The target was a DinB-like domain-containing protein from an unclassified Bacillus: MLSQLKSIREDLMRCIMEFTEEQFNQKPAEDRWSAAQVAHHLYTTEKQIVGSLRESLELESEKAEERDFSFIVDRTRKVKSETEPPAQFLEKQDVCALLLESRENLEQLVKKEGEEAFINKSIEDEAFGRMSLKNLVDFIGFHEKRHTAQIDEIKSEII

The starting design was an 83-residue minibinder: SEEELLKSLAREALEALEELIALDGKYAEIFAEARRIVEAVVRGEAEGISLDEFLFQVARVRREARRVNPDREPYLSLYPFLN

Predicted starting complex, target first:
Amino acid sequence: MLSQLKSIREDLMRCIMEFTEEQFNQKPAEDRWSAAQVAHHLYTTEKQIVGSLRESLELESEKAEERDFSFIVDRTRKVKSETEPPAQFLEKQDVCALLLESRENLEQLVKKEGEEAFINKSIEDEAFGRMSLKNLVDFIGFHEKRHTAQIDEIKSEII
Amino acid sequence: SEEELLKSLAREALEALEELIALDGKYAEIFAEARRIVEAVVRGEAEGISLDEFLFQVARVRREARRVNPDREPYLSLYPFLN
């Protein structure tokens, strides 16, 4: 469960390291996020999901069938976000510290509760219906892989 | 497969919508567009239907179904993260 996320995070960090601070904050177009904004979005998403995981682990719930959410890696189909990441200049060090914080919180939660709890419990998602808590952890990984590809795209356009 | 997952979500949304309509017929008009979209996805006739619009309509139906039959367990909304 967590080992796959480690590999995905290493790819994200490698990609971020290739930007200068100025390039990290450069938007490729007026209506597109900078690499800094994409990375910050990953932090806020993980933080939100970890909060939901923490709450759901305290409740009784049914075991849900495992489903394959790997399709979300593909960005050819997008949903318009209503939440914007910060618009101000973001230092790589600060964004990476936030990413480490949210990942450490996830890792501590998995260590405390055990992987079996994630497999055997579930949460209701507004669009995706009943999802195992393991599927939420999988979603964090797939979502990060999706946005690492977005940051790579920005790199090819700016660097 | 993505198609199989989306069809499954569409069927679940359609079931929830049919229950709403049975509870109160006003929901047939309120969710007419949602019904059209989810039925098309169930039939595999989803050409021209964006993922954004489909997930939005599914979420609308399921949100109302939860409101009329409240559930106190936590929920979340993942689809808006797919920027």

The site ran from the target's Phe71, past its strand and loop at Ile123 to Phe128, to helices bearing His41, Phe139 and His143. The binder met it with its first and third helices and a long C-terminal tail. Every structure and outcome here was computed, and none was measured.

We begin with the binder's Tyr75 to Phe and Phe81 to His, which in our computational screen were predicted to strengthen binding. Phe75 lay along target Glu124 to Glu126, where tyrosine had reached only Glu124. His81 gave up target Gln48 but hydrogen-bonded to target Thr45 and, through its backbone, to His147. A smaller, polar ring may suit that polar patch, though neither swap was tested alone. Both entered the running best.

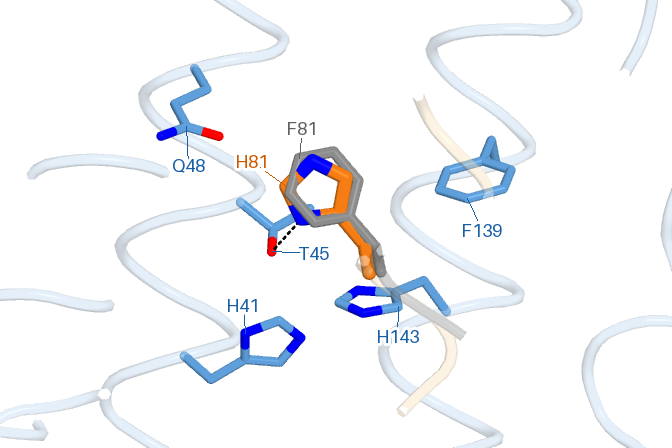
Phe81 to His beside target His41, Thr45 and His143, with the old side chain gray, the new one orange and target residues blue. Dashes in these pictures mark polar contacts in a single prediction; the text goes by what most predictions agree on, which may be fewer bonds.

Next, Leu76 to Arg with Leu82 to Val was predicted to leave the binder holding far less tightly. No reliable binding arrangement emerged, and the pair was dropped. Leu76 had nestled against target Ile123 and Leu136, an unwelcoming place for a charge. Leu82 had reached target Ile72, Val79 and Phe139, which a shorter valine might struggle to do.

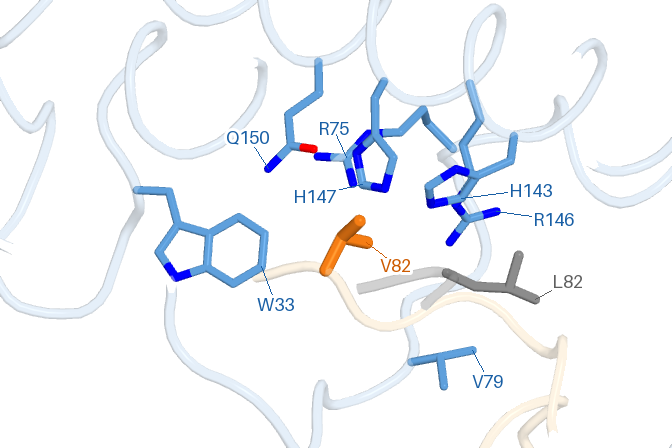
Leu82 to Val, overlaid on the earlier design's pose, near target Val79, His143 and Arg146.

Introducing Glu73 to Leu and Phe75 to Ile sharply decreased predicted affinity. Leucine could not keep the salt bridge to target Arg130, and Ile75 lost the ring's contact with target Asp125. Either loss could have mattered, and the running best stood.

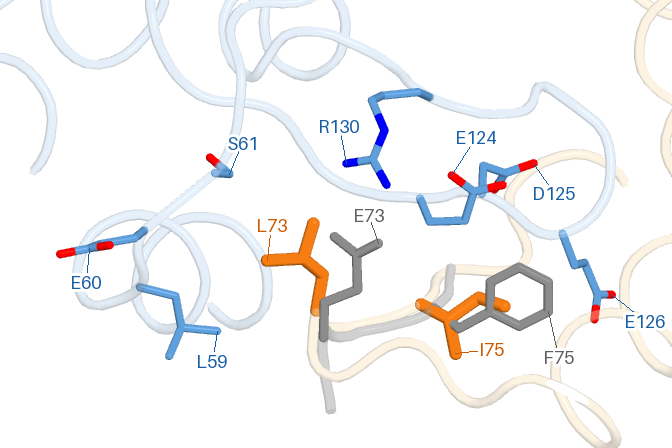
Phe75 to Ile and Glu73 to Leu, with target Glu124, Asp125, Glu126 and Arg130.

The verdict on Leu9 to Ala with Leu76 to Tyr was much worse predicted binding. The model could not place this binder with any certainty, and it was discarded. Alanine presumably offered target Phe128 too little, while tyrosine may have crowded the spot where the backbone of Leu76 had paired with target Glu124 and Glu126.

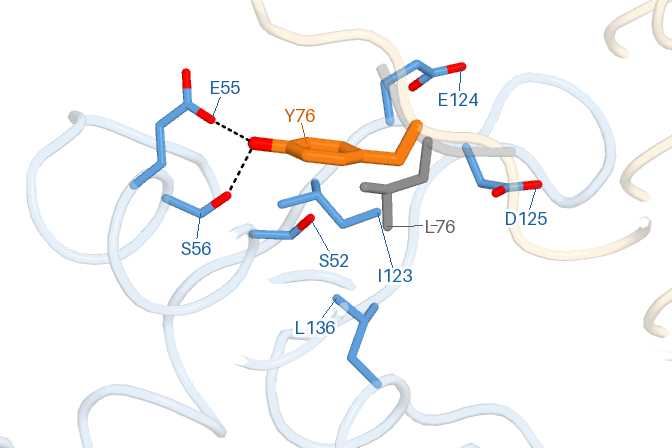
Leu76 to Tyr among target Ile123, Asp125 and Leu136.

Incorporating Leu82 to Tyr and Asn83 to Met was expected to reduce affinity greatly. Tyr82 only grazed the target, giving up leucine's hydrophobic contacts and its backbone bond to target Arg146. Met83 touched target Val79 but lost Trp33 and Ser81. The tip of the tail seemed to have come loose, and neither swap was kept.

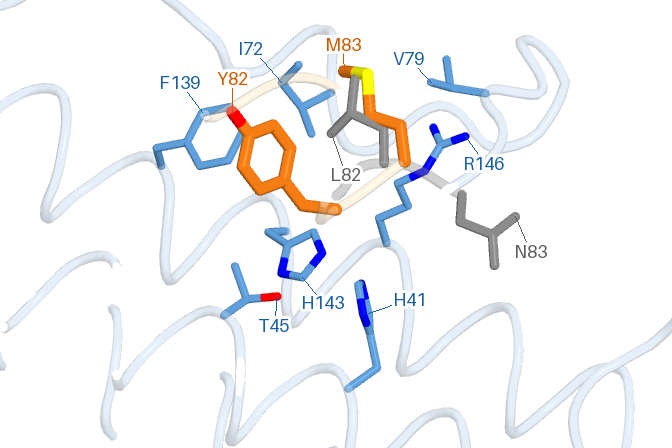
Leu82 to Tyr and Asn83 to Met near target Ile72, Val79, Phe139 and Arg146.

In the following step, Leu6 to Asn with Leu76 to Phe was predicted to weaken binding severely. Again there was no dependable pose, and the running best stayed. Asparagine put a polar group where leucine had met target Phe71. Phenylalanine kept position 76 hydrophobic, so any trouble there was more likely one of size or shape.

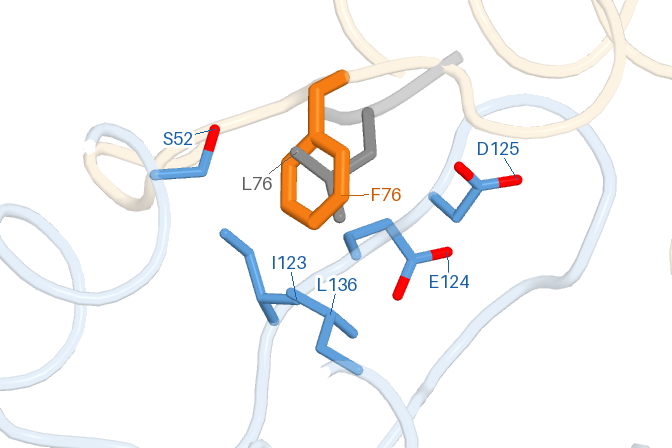
Leu76 to Phe beside target Ser52, Ile123 and Leu136.

Pro74 to Arg with Leu76 to Val loosened the binder's modelled hold a great deal. Val76 preserved the backbone pairing but fell short of target Leu136. Arg74 merely brushed the surface, whereas proline had rested on target Leu59 and Ile123 and may have stiffened the tail. This pair was also set aside.

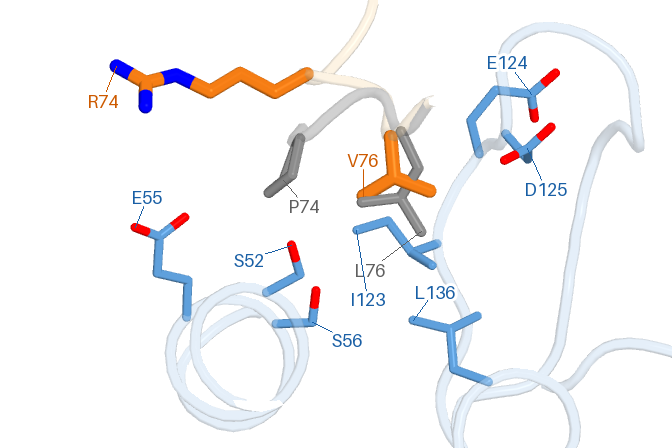
Leu76 to Val and Pro74 to Arg, with target Glu55, Ile123 and Leu136.

Introducing Leu6 to Phe and Ser8 to Gln, in the first helix, increased predicted affinity. Phe6 kept leucine's partner, target Phe71, now ring against ring, and the longer Gln8 settled against target Arg67, which serine had hardly reached. Broader coverage of this target loop plausibly helped, and both swaps were carried forward.

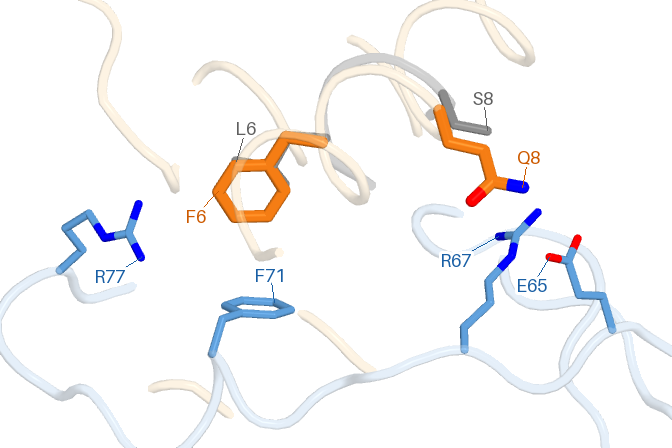
Leu6 to Phe and Ser8 to Gln facing target Arg67 and Phe71.

With Phe75 to Arg and His81 to Tyr, the design was predicted to bind worse. Arg75 formed no salt bridge despite its acidic neighbours, and it lost target Glu126. Tyr81 gained a hydrogen bond to target Gln48 and contact with Phe139, but surrendered the bonds to Thr45 and His147. The trade was apparently a poor one, and the running best held.

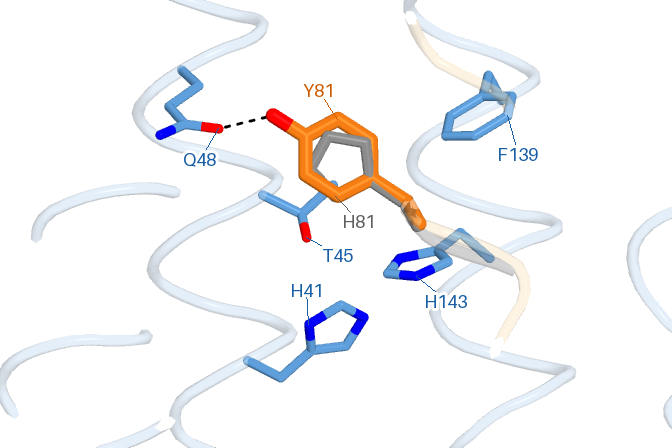
His81 to Tyr among target His41, Thr45, Gln48, Phe139 and His143.

Incorporating Asp52 to Arg and Pro74 to Glu was expected to cut affinity steeply. Arg52, in the third helix, still touched target Val79, though it brought positive charge to a lysine-bearing loop. Glu74 lost proline's contacts with target Glu55, Leu59 and Ile123, echoing the earlier arginine there. Both were left behind.

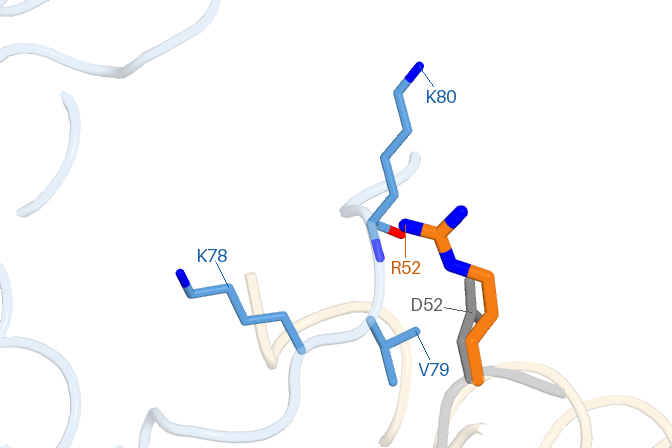
Asp52 to Arg beside target Lys78, Val79 and Lys80.

Our screen predicted that Ala59 to Lys with Asn83 to Phe would weaken binding substantially. Lys59 gained a salt bridge to target Glu82, and Phe83 kept target Trp33 and Ser81. But the terminal backbone bond to target Arg146 went, as did binder Leu55's contact with target Ala127. Bulk at either position may have disturbed the fit, and the pair was rejected.

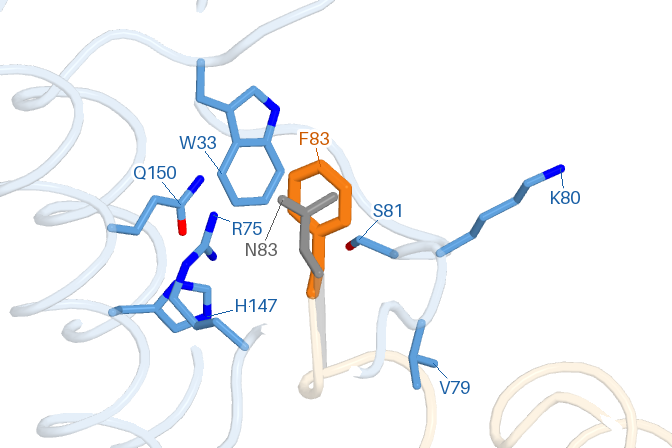
Asn83 to Phe near target Trp33, Lys80 and Ser81.

Arg72 to Glu with Ser77 to Leu was expected to leave the binder attached less tightly. Position 72 had little to do with the target either way. Ser77, however, had hydrogen-bonded to target Glu126 and, through its backbone, to Asp125. Leucine made neither bond, which seems the likelier cause. The running best was unchanged.

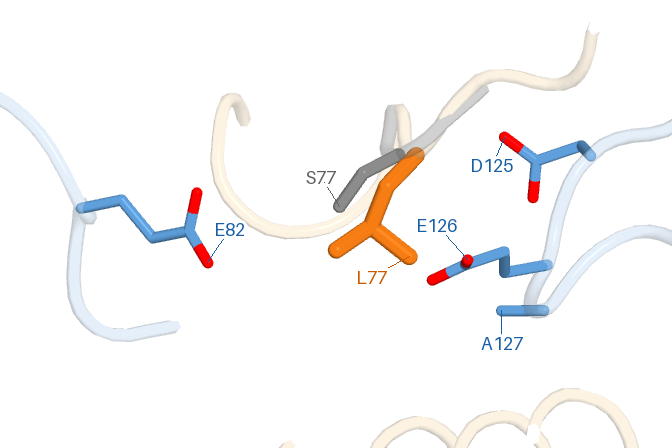
Ser77 to Leu against target Asp125, Glu126 and Ala127.

Introducing Leu9 to Ile and Asp71 to Ser raised predicted affinity. Ile9 met target Phe128 as leucine had, and position 71 had no lasting target contact before or after. Elsewhere, binder Arg66 gained a salt bridge to target Glu124, but the swapped residues' own contacts did not explain the gain. Both joined the running best.

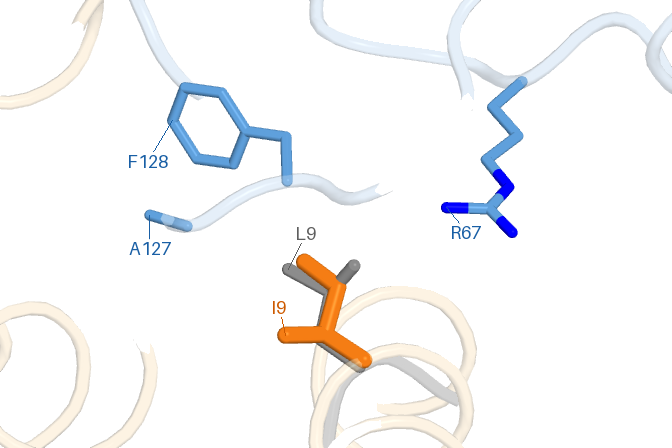
Leu9 to Ile beside target Ala127 and Phe128.

The computed verdict on Phe6 to Tyr with Phe75 to Trp was far poorer binding. Tyr6 added a hydrogen bond to target Arg77, and Trp75 kept target Glu124 and Glu126. Yet binder Arg66 lost its salt bridge, and binder Leu82 lost target Phe71. The larger rings may have displaced their neighbours, and they were not adopted.

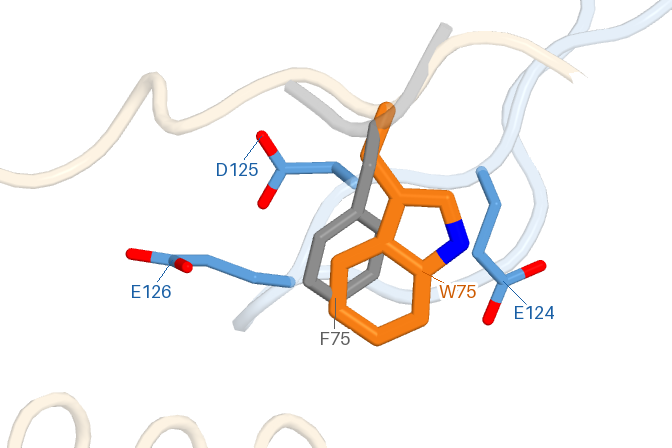
Phe75 to Trp along target Glu124, Asp125 and Glu126.

Incorporating Tyr79 to Arg and Pro80 to Lys was expected to boost affinity. Arg79 gave up tyrosine's contacts with target Val79 and Phe128 but formed a salt bridge to target Glu126. Lys80, like proline, only skimmed the surface. Nearby, binder Leu78 reached target Leu136 and binder His81 reached target Phe139. Charge pairing and a better-seated tail may both have contributed, and this became the running best.

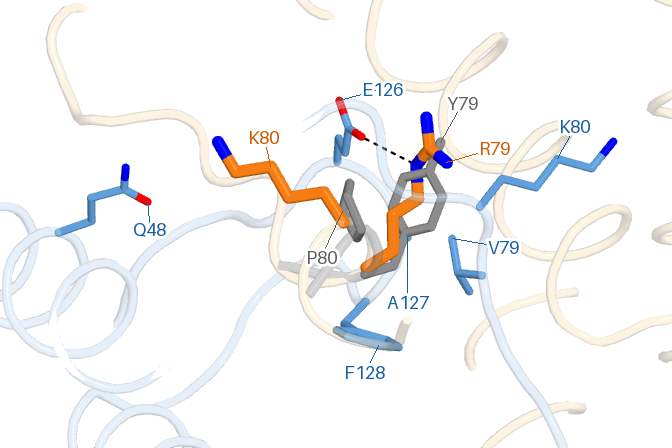
Tyr79 to Arg and Pro80 to Lys, with target Val79, Glu126, Ala127 and Phe128.

Leu5 to Ile with Glu73 to Ser was predicted to weaken binding. Ile5 kept target Phe71 but lost Arg67 and Phe69, perhaps because it branches closer to the backbone. Ser73, like leucine before it, forfeited the salt bridge to target Arg130. Neither was retained.

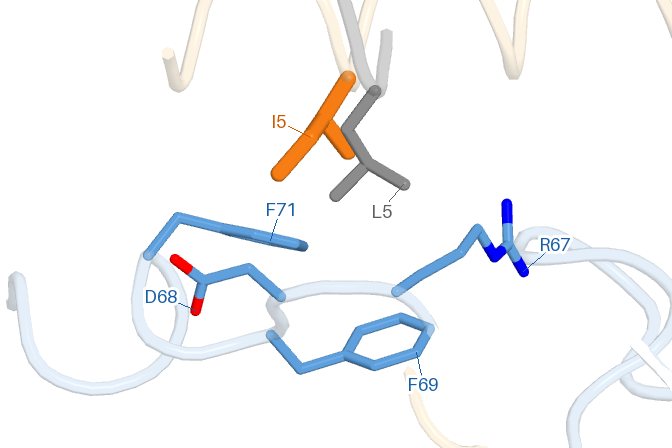
Leu5 to Ile near target Arg67, Phe69 and Phe71.

The best design overall was therefore the one completed by Arg79 and Lys80, which also carried Phe6, Gln8, Ile9, Ser71, Phe75 and His81. It was predicted to bind far better than the start, with a confidently modelled interface.

Its sequence was: SEEELFKQIAREALEALEELIALDGKYAEIFAEARRIVEAVVRGEAEGISLDEFLFQVARVRREARRVNPSREPFLSLRKHLN

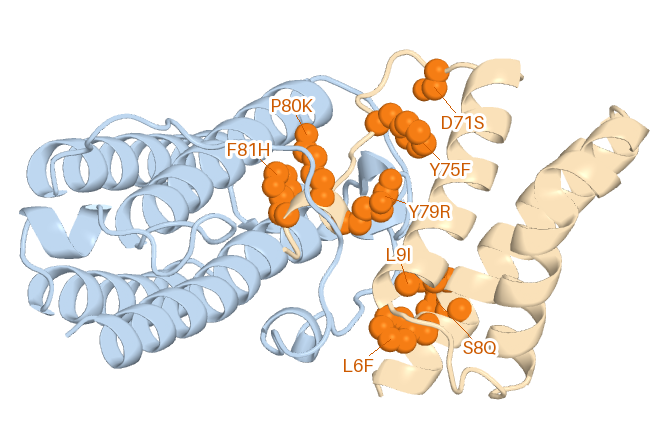
The final complex, with the target pale blue, the binder pale orange and side chains that differ from the start as orange spheres.

So what did this target want? Swaps always came in pairs, so each preference is an inference. The predictions favored a close-fitting tail, with leucines at 76, 78 and 82 against the target's hydrophobic patches, Pro74 and Phe75 leading in, and Asn83 at the tip. They favored polar groups with specific partners: Glu73 for target Arg130, Ser77 and Arg79 for target Glu126, and His81 for target Thr45. On the helices, they favored hydrophobic Leu5, Phe6 and Ile9 against target Phe71 and Phe128, with arginines at 62, 63 and 66 facing target Glu124 and Glu126.

The predictions argued against replacing Leu76 or Leu82 with anything larger or smaller, putting a charge at 74, removing the acid at 73, or enlarging Asn83. An extra hydrogen bond or salt bridge was no guarantee of progress when established contacts were lost along with it.